# Editing a nanobody against a glucose/sorbosone dehydrogenase domain-containing protein

The target was a bacterial glucose/sorbosone dehydrogenase domain-containing protein.

Target sequence: MLAKQNAPDESIVGSVAYSFGIAPRITGFIFLTNMGKLYKLENKNPRTLGEKIEPAGQIADKNNFITFTRTTYGDDISQFFIAVTRTGEVFTSPDLNTWTAKDSVPIKK

Starting nanobody (numbered sequentially, not by an antibody scheme): QVQLQESGGGLVQAGGSLRLSCAASGNTFRNYVMGWYRQAPGKEREFVAAIPYGGSTLYADSVKGRFTISRDNAKNTVYLQMNSLKPEDTAVYYCASILYGYWGQGTQVTVSS

Predicted complex (target, then binder):
């Protein structure tokens, strides 16, 4: 297959923890690529790291993501994930499922 | 808190098509990235496709172009349209919530050569 349809070099931008649910609580790590793809390493249980990395979604069809982080409140009562592109575009999500574009960071040279 | 039930599996000849369905009951369906996995005998479970509530679908390379995942949020149902089936697609297919750990019991798809 020809380089997988204009497949520029894909790289890891970052990883953050996630925690969903209460009983059971599913924990793990979510990785973002510069192409907006998400991959998970889901723990077997909260005390045992996972072993398998699997696809988990995509933020947007872009190729310039550069940051990825998470904030939480009240011991993970709520979570917000944020990803930003090199041009300052900002995407947020509370659940890694629905992503909302926000105002851009005003970047200048 | 979400129960998932797959249907639509069966025996089909190579080159044929099948449409799998996954009915969800319980909590709000729209909050989940839904997906399909499959497991052939003697092999590890592998990812097939995922569909968030809003956003881009995602496919394993091995099925891209042949399988289409979709969802009907009004009916709390996820579909997998499988075209151009190959013997290598023979497996038990599972519907799942990608991040919340809810799984169906699976439906068998067998592709004869």
């Amino acid at each position: 297959m020809l380089a997988k349809q204009n497949a520029p070099d894909e790289s890891i931008v970052g990883s953050v923890a996630y925690s969903f649910g209460i009983a059971p609580r599913i924990t793990g790590f979510i990785f973002l690529t510069n192409m907006g793809k998400l991959y998970k390493l889901e723990n077997k249980n909260p005390r045992t790291l996972g072993e398998k990395i699997e696809p988990a979604g995509q933020i947007a069809d872009k190729n310039n993501f550069i940051t990825f982080t998470r904030t939480t409140y009240g011991d993970d009562i709520s979570q917000f994930f944020i990803a930003v592109t090199r041009t300052g575009e900002v995407f947020t999500s509370p659940d890694l499922n629905t992503w909302t574009a926000k105002d851009s960071v005003p970047i200048k040279k | 808190q979400v129960q998932l039930q797959e249907s639509g599996g069966g025996l089909v000849q190579a080159g044929g098509s099948l449409r799998l369905s996954c009915a969800a009951s319980g909590n709000t369906f729209r909050n989940y990235v839904m997906g399909w996995y499959r497991q052939a005998p003697g092999k590890e479970r592998e990812f097939v496709a995922a569909i968030p509530y809003g956003g881009s679908t995602l496919y394993a390379d091995s099925v891209k172009g042949r399988f289409t995942i979709s969802r009907d949020n009004a009916k709390n149902t996820v579909y997998l349209q499988m075209n151009s089936l190959k013997p290598e697609d023979t497996a038990v297919y599972y519907c799942a919530s990608i991040l919340y750990g809810y799984w169906g019991q699976g439906t068998q798809v067998t592709v004869s050569s």

All structures, and every verdict on whether an edit strengthened, weakened or preserved binding, were computed rather than measured.

## Val33Lys and Leu58Ile

As a binder, this mutant was predicted to be inferior to the starting design, the first incumbent. Val33 in CDR1 had rested against target Asn97, and Leu58 in CDR2 against target Pro55 and Gly57. The mutant could not be placed reliably on the target. A long, charged lysine may have fitted poorly, or isoleucine may have branched in the wrong place, but the two effects could not be separated.

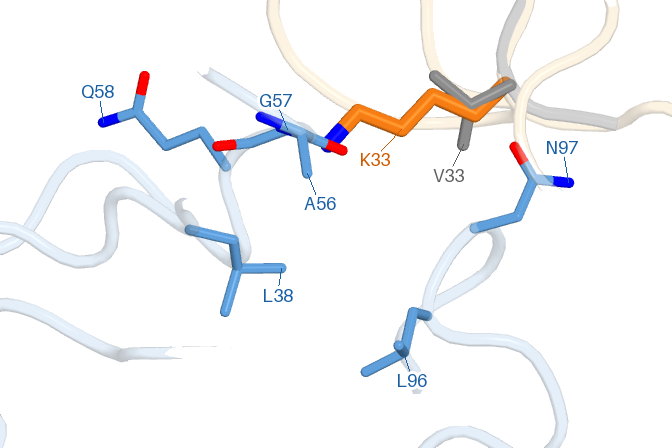
Val33Lys overlaid on the earlier pose near target Ala56, Gly57 and Asn97, with the old side chain gray, the new one orange and target residues blue. These views use one predicted model apiece and draw its polar contacts as dashes; a bond that most other predictions lack is treated as absent in the text.

## Tyr32Leu and Leu99Ser

Together, these edits hindered predicted binding. Tyr32 in CDR1 had only grazed target Asn97, whereas Leu99 in CDR3 had sat against a hydrophobic patch of target Tyr18, Phe20 and Leu96. No dependable pose emerged. A small, polar serine would cover that patch poorly, making it the likelier culprit, though Tyr32Leu may have contributed.

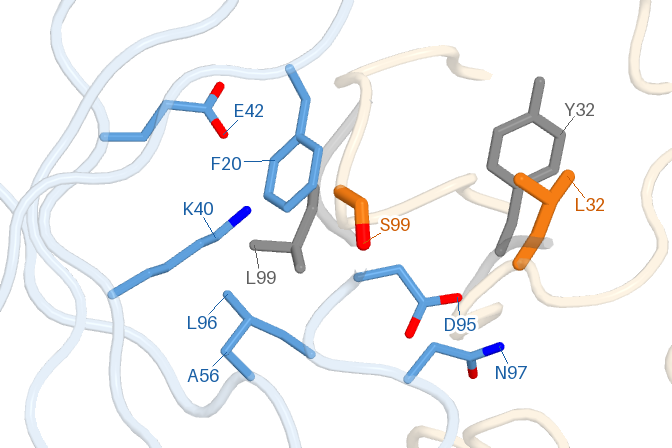
Leu99Ser and Tyr32Leu overlaid on the earlier pose, with target Phe20, Leu96 and Asn97.

## Ile98Val

Under Ile98Val, computed affinity moved upward, and the mutant became the incumbent. Ile98 in CDR3 had made a backbone hydrogen bond to target Lys40 and packed against both Lys40 and Ala56. Valine kept the bond and the Ala56 contact but lost the Lys40 packing. The contacts did not explain the gain; perhaps a smaller beta-branched side chain let the loop settle more easily.

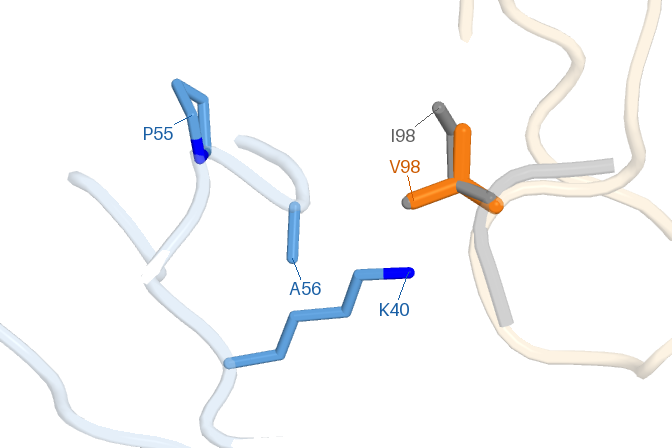
Ile98Val beside target Lys40, Pro55 and Ala56.

## Val33Pro

Val33Pro was predicted to leave the binder far inferior to the incumbent. Valine had packed against target Asn97, and with proline the model found no convincing arrangement. Proline removes a backbone NH and restricts the chain, so it may have distorted the end of CDR1.

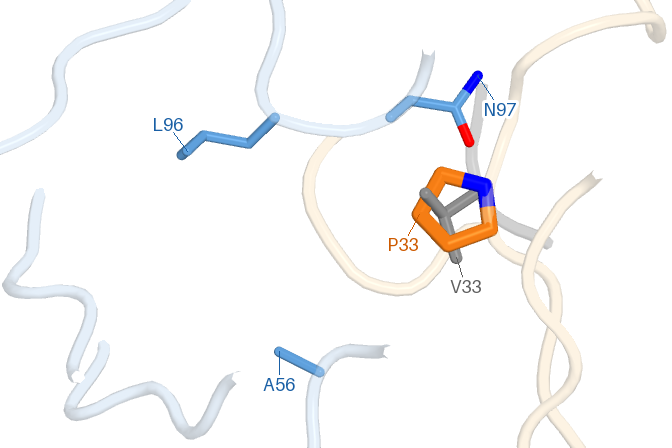
Val33Pro near target Ala56, Leu96 and Asn97.

## Asn31Asp

Asn31Asp badly hindered modelled binding. Asn31 in CDR1 had merely brushed target Asp95 and Asn97, yet the mutant had no trustworthy pose. Aspartate has nearly the same shape but trades a hydrogen bond donor for a negative charge, so repulsion from target Asp95 was a plausible cause.

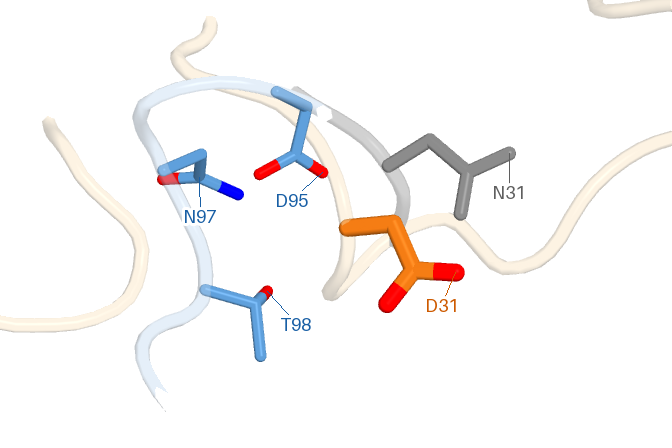
Asn31Asp beside target Asp95, Asn97 and Thr98.

## Leu99Val

With Leu99Val, predicted affinity fell sharply. Leucine had reached target Tyr18, Phe20 and Leu96, while the valine mutant's placement was uncertain. Valine is also hydrophobic, but it is shorter and branches nearer the backbone, suggesting that this patch needed leucine's reach and shape as well as its greasiness.

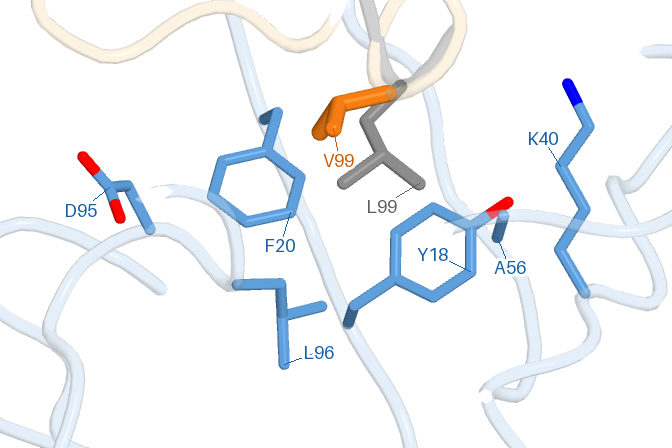
Leu99Val overlaid on the earlier pose, with target Tyr18, Phe20 and Leu96.

## Leu58Lys and Val98Leu

This pair was expected to make a much poorer binder than the incumbent. Leu58 had lain against target Gly57, while Val98 had touched target Ala56 and formed a backbone hydrogen bond to Lys40. The mutant gave no reliable complex. The new charge at 58, the lost beta branch at 98, or both could have been responsible.

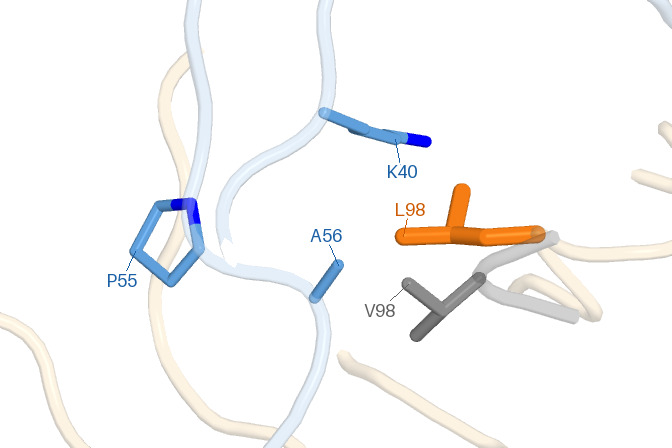
Val98Leu overlaid on the earlier pose, with target Lys40, Pro55 and Ala56.

## Val98His

Val98His greatly impaired computed binding. Valine's backbone bond to target Lys40 and its packing on Ala56 gave way to an unresolved interface. A bulky, polar ring presumably did not suit a spot that had accommodated compact aliphatic side chains.

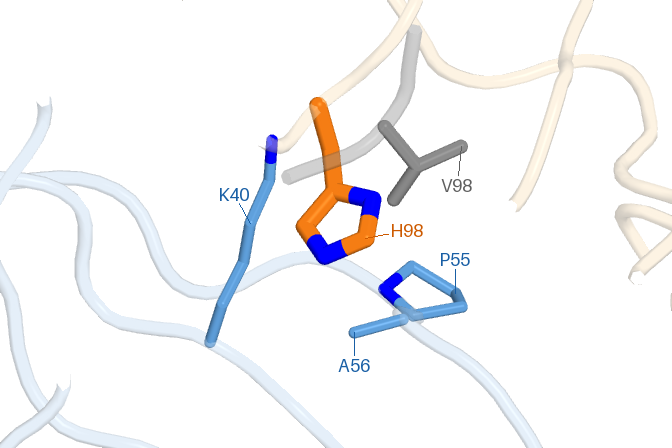
Val98His overlaid on the earlier pose, with target Lys40, Pro55 and Ala56.

## Ser56Phe and Tyr100Trp

Under these edits, predicted affinity rose, and both joined Ile98Val in the incumbent. Ser56 in CDR2 had hardly reached target Gln58, but phenylalanine spread across Gln58, Ala60 and Asp61. In CDR3, Trp100 lay against target Phe20 and Gly21, as tyrosine had. The new contacts were at 56, but the larger ring at 100 might also have improved packing, so neither edit could take sole credit.

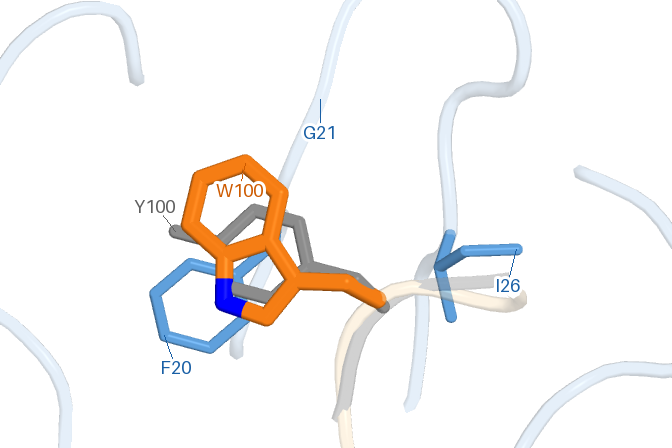
Tyr100Trp beside target Phe20, Gly21 and Ile26.

## Arg30Phe and Leu99Gly

In predicted binding, this mutant was far inferior to the incumbent. Arg30 in CDR1 had formed a backbone hydrogen bond to target Asn97, and Leu99 had covered the target's hydrophobic patch. No credible pose remained. Glycine removes the side chain and loosens the loop, a likely problem given the valine result at 99, although the share due to Arg30Phe was unknown.

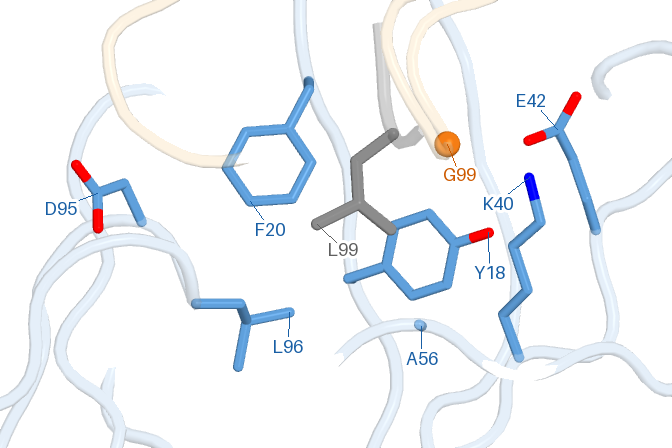
Leu99Gly overlaid on the earlier pose, with target Tyr18, Phe20 and Leu96.

## Leu58Ser

Leu58Ser hindered binding in the model. Leucine had packed against target Gly57, whereas serine only skimmed Pro55 and Gly57. A glycine leaves the target's strand exposed, and serine was probably too small and polar to cover it.

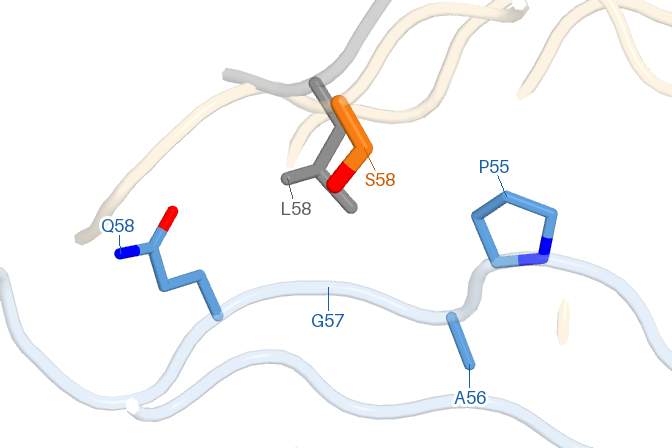
Leu58Ser near target Pro55, Ala56, Gly57 and Gln58.

## Pro52Thr

With Pro52Thr, computed affinity climbed steeply, and the edit was carried into the incumbent. Pro52 in CDR2 had made only glancing contact with target Asn97, while threonine packed against target Gly57. Other contacts appeared too: binder Phe47 with target Glu54, binder Tyr53 with target Thr98, and binder Leu99 with target Lys40. Releasing proline's backbone constraint may have let the whole binding face sit more snugly.

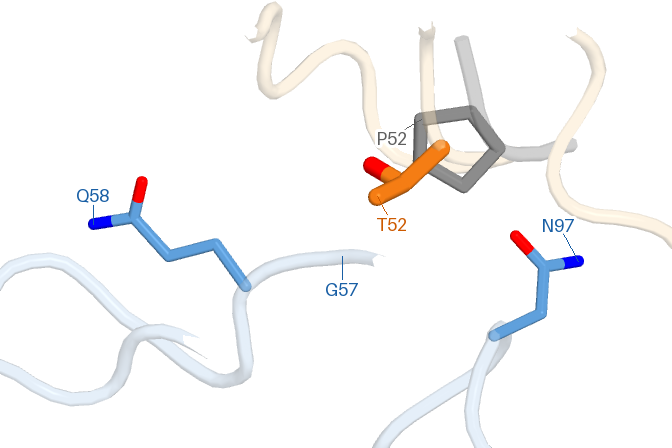
Pro52Thr beside target Gly57, Gln58 and Asn97.

## Asn31Leu and Tyr53Arg

These edits were predicted to make the binder much weaker than the incumbent. By then, Asn31 and CDR2's Tyr53 both had backbone hydrogen bonds to target Asn97, and Tyr53 also leaned on Thr98. The mutant could not be positioned with confidence. Backbone bonds can survive a substitution, so the trouble may have come from losing the polar amide, the aromatic ring, or both.

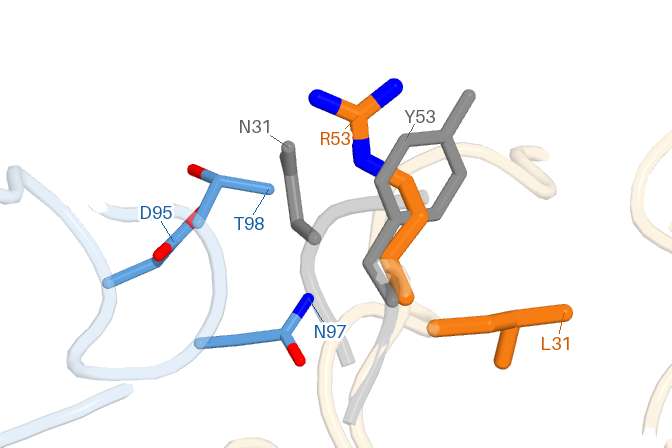
Tyr53Arg and Asn31Leu overlaid on the earlier pose, with target Asp95, Asn97 and Thr98.

## Tyr53Arg and Phe56Ser

This combination severely hindered predicted binding. It removed the ring at 53 that had met target Thr98 and the ring at 56 that had covered target Gln58, Ala60 and Asp61, and no settled pose was found. Lost aromatic packing was a reasonable explanation, but neither edit was tested alone.

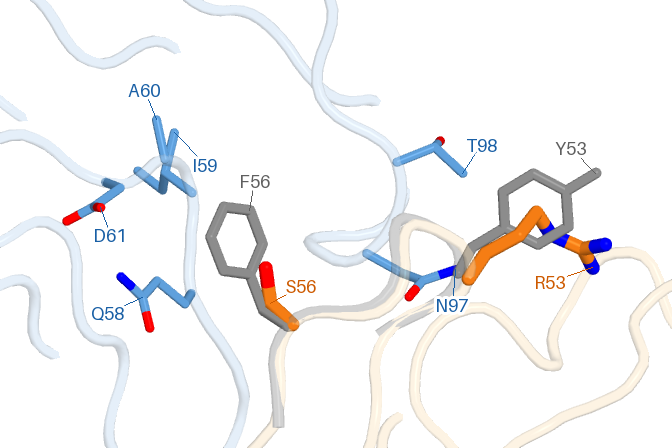
Phe56Ser and Tyr53Arg overlaid on the earlier pose, with target Gln58, Ala60, Asp61 and Thr98.

## Tyr32Arg and Leu58Pro

Under this pair, modelled affinity dropped a long way. Tyr32 had lightly touched target Asn97, and Leu58 had packed against target Pro55 and Gly57. The mutant's binding mode was unclear. Proline may have cost that packing and disturbed the backbone, while the arginine's effect could not be isolated.

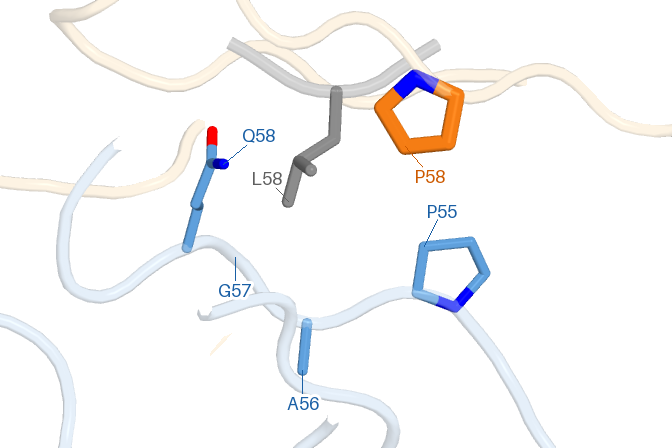
Leu58Pro near target Pro55, Ala56, Gly57 and Gln58.

## Phe56Met

Phe56Met made the binder inferior to the incumbent in the prediction. Methionine still reached target Gln58, Ala60 and Asp61, but binder Phe47 lost its contact with target Glu54, and binder Thr52 lost target Gly57. A rigid, flat ring may have held the surrounding interface in place better than a flexible chain.

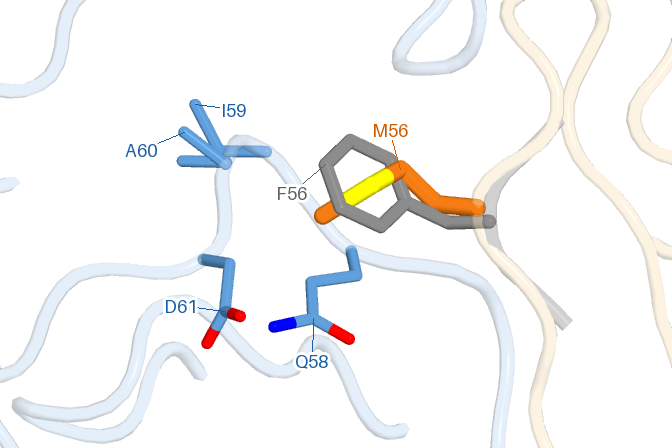
Phe56Met beside target Gln58, Ile59, Ala60 and Asp61.

## Tyr53Phe

Tyr53Phe was computed to be roughly binding-neutral, and the incumbent kept its tyrosine. Phenylalanine preserved both the backbone hydrogen bond to target Asn97 and the packing on Thr98, so the hydroxyl apparently added little.

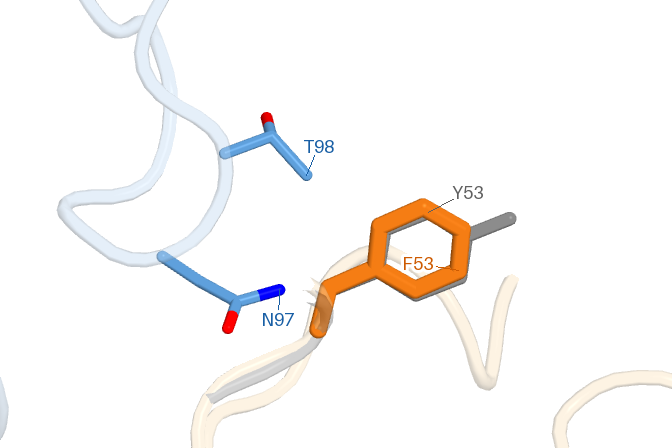
Tyr53Phe beside target Asn97 and Thr98.

## Pro52Thr, Ser56Phe, Ile98Val and Tyr100Trp together

The best design carried these four edits. It had a confidently modelled interface and was predicted to bind far better than the starting nanobody.

Final sequence: QVQLQESGGGLVQAGGSLRLSCAASGNTFRNYVMGWYRQAPGKEREFVAAITYGGFTLYADSVKGRFTISRDNAKNTVYLQMNSLKPEDTAVYYCASVLWGYWGQGTQVTVSS

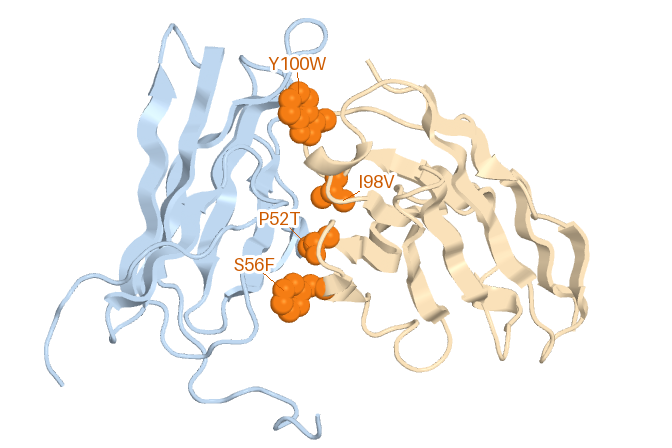
The whole final complex, with the target pale blue, the binder pale orange and the side chains that differ from the start as orange spheres.

## What this target wanted from a binder

In CDR3, the predictions favored closely fitting hydrophobic side chains: a compact valine at 98 against target Lys40 and Ala56, and a leucine at 99 long enough to reach target Tyr18, Phe20 and Leu96. An aromatic ring at 100 covered target Phe20 and Gly21.

In CDR2, they favored threonine over proline at 52, phenylalanine at 56 across target Gln58, Ala60 and Asp61, and leucine at 58 over target Pro55 and Gly57. Either tyrosine or phenylalanine served at 53.

Target Asn97 was a hub, making backbone hydrogen bonds with binder residues 30, 31 and 53 and packing against binder Val33. In the unedited framework, Glu44 formed a salt bridge and Arg45 a backbone hydrogen bond with target Lys52, while Phe47 rested on target Glu54 and Pro55.

Among single edits, the predictions disfavored aspartate at 31, proline at 33, methionine at 56, serine at 58, histidine at 98 and valine at 99. New positive charges at 32, 33, 53 and 58 also appeared only in poorer mutants, but always alongside another edit, so the case against them was weaker.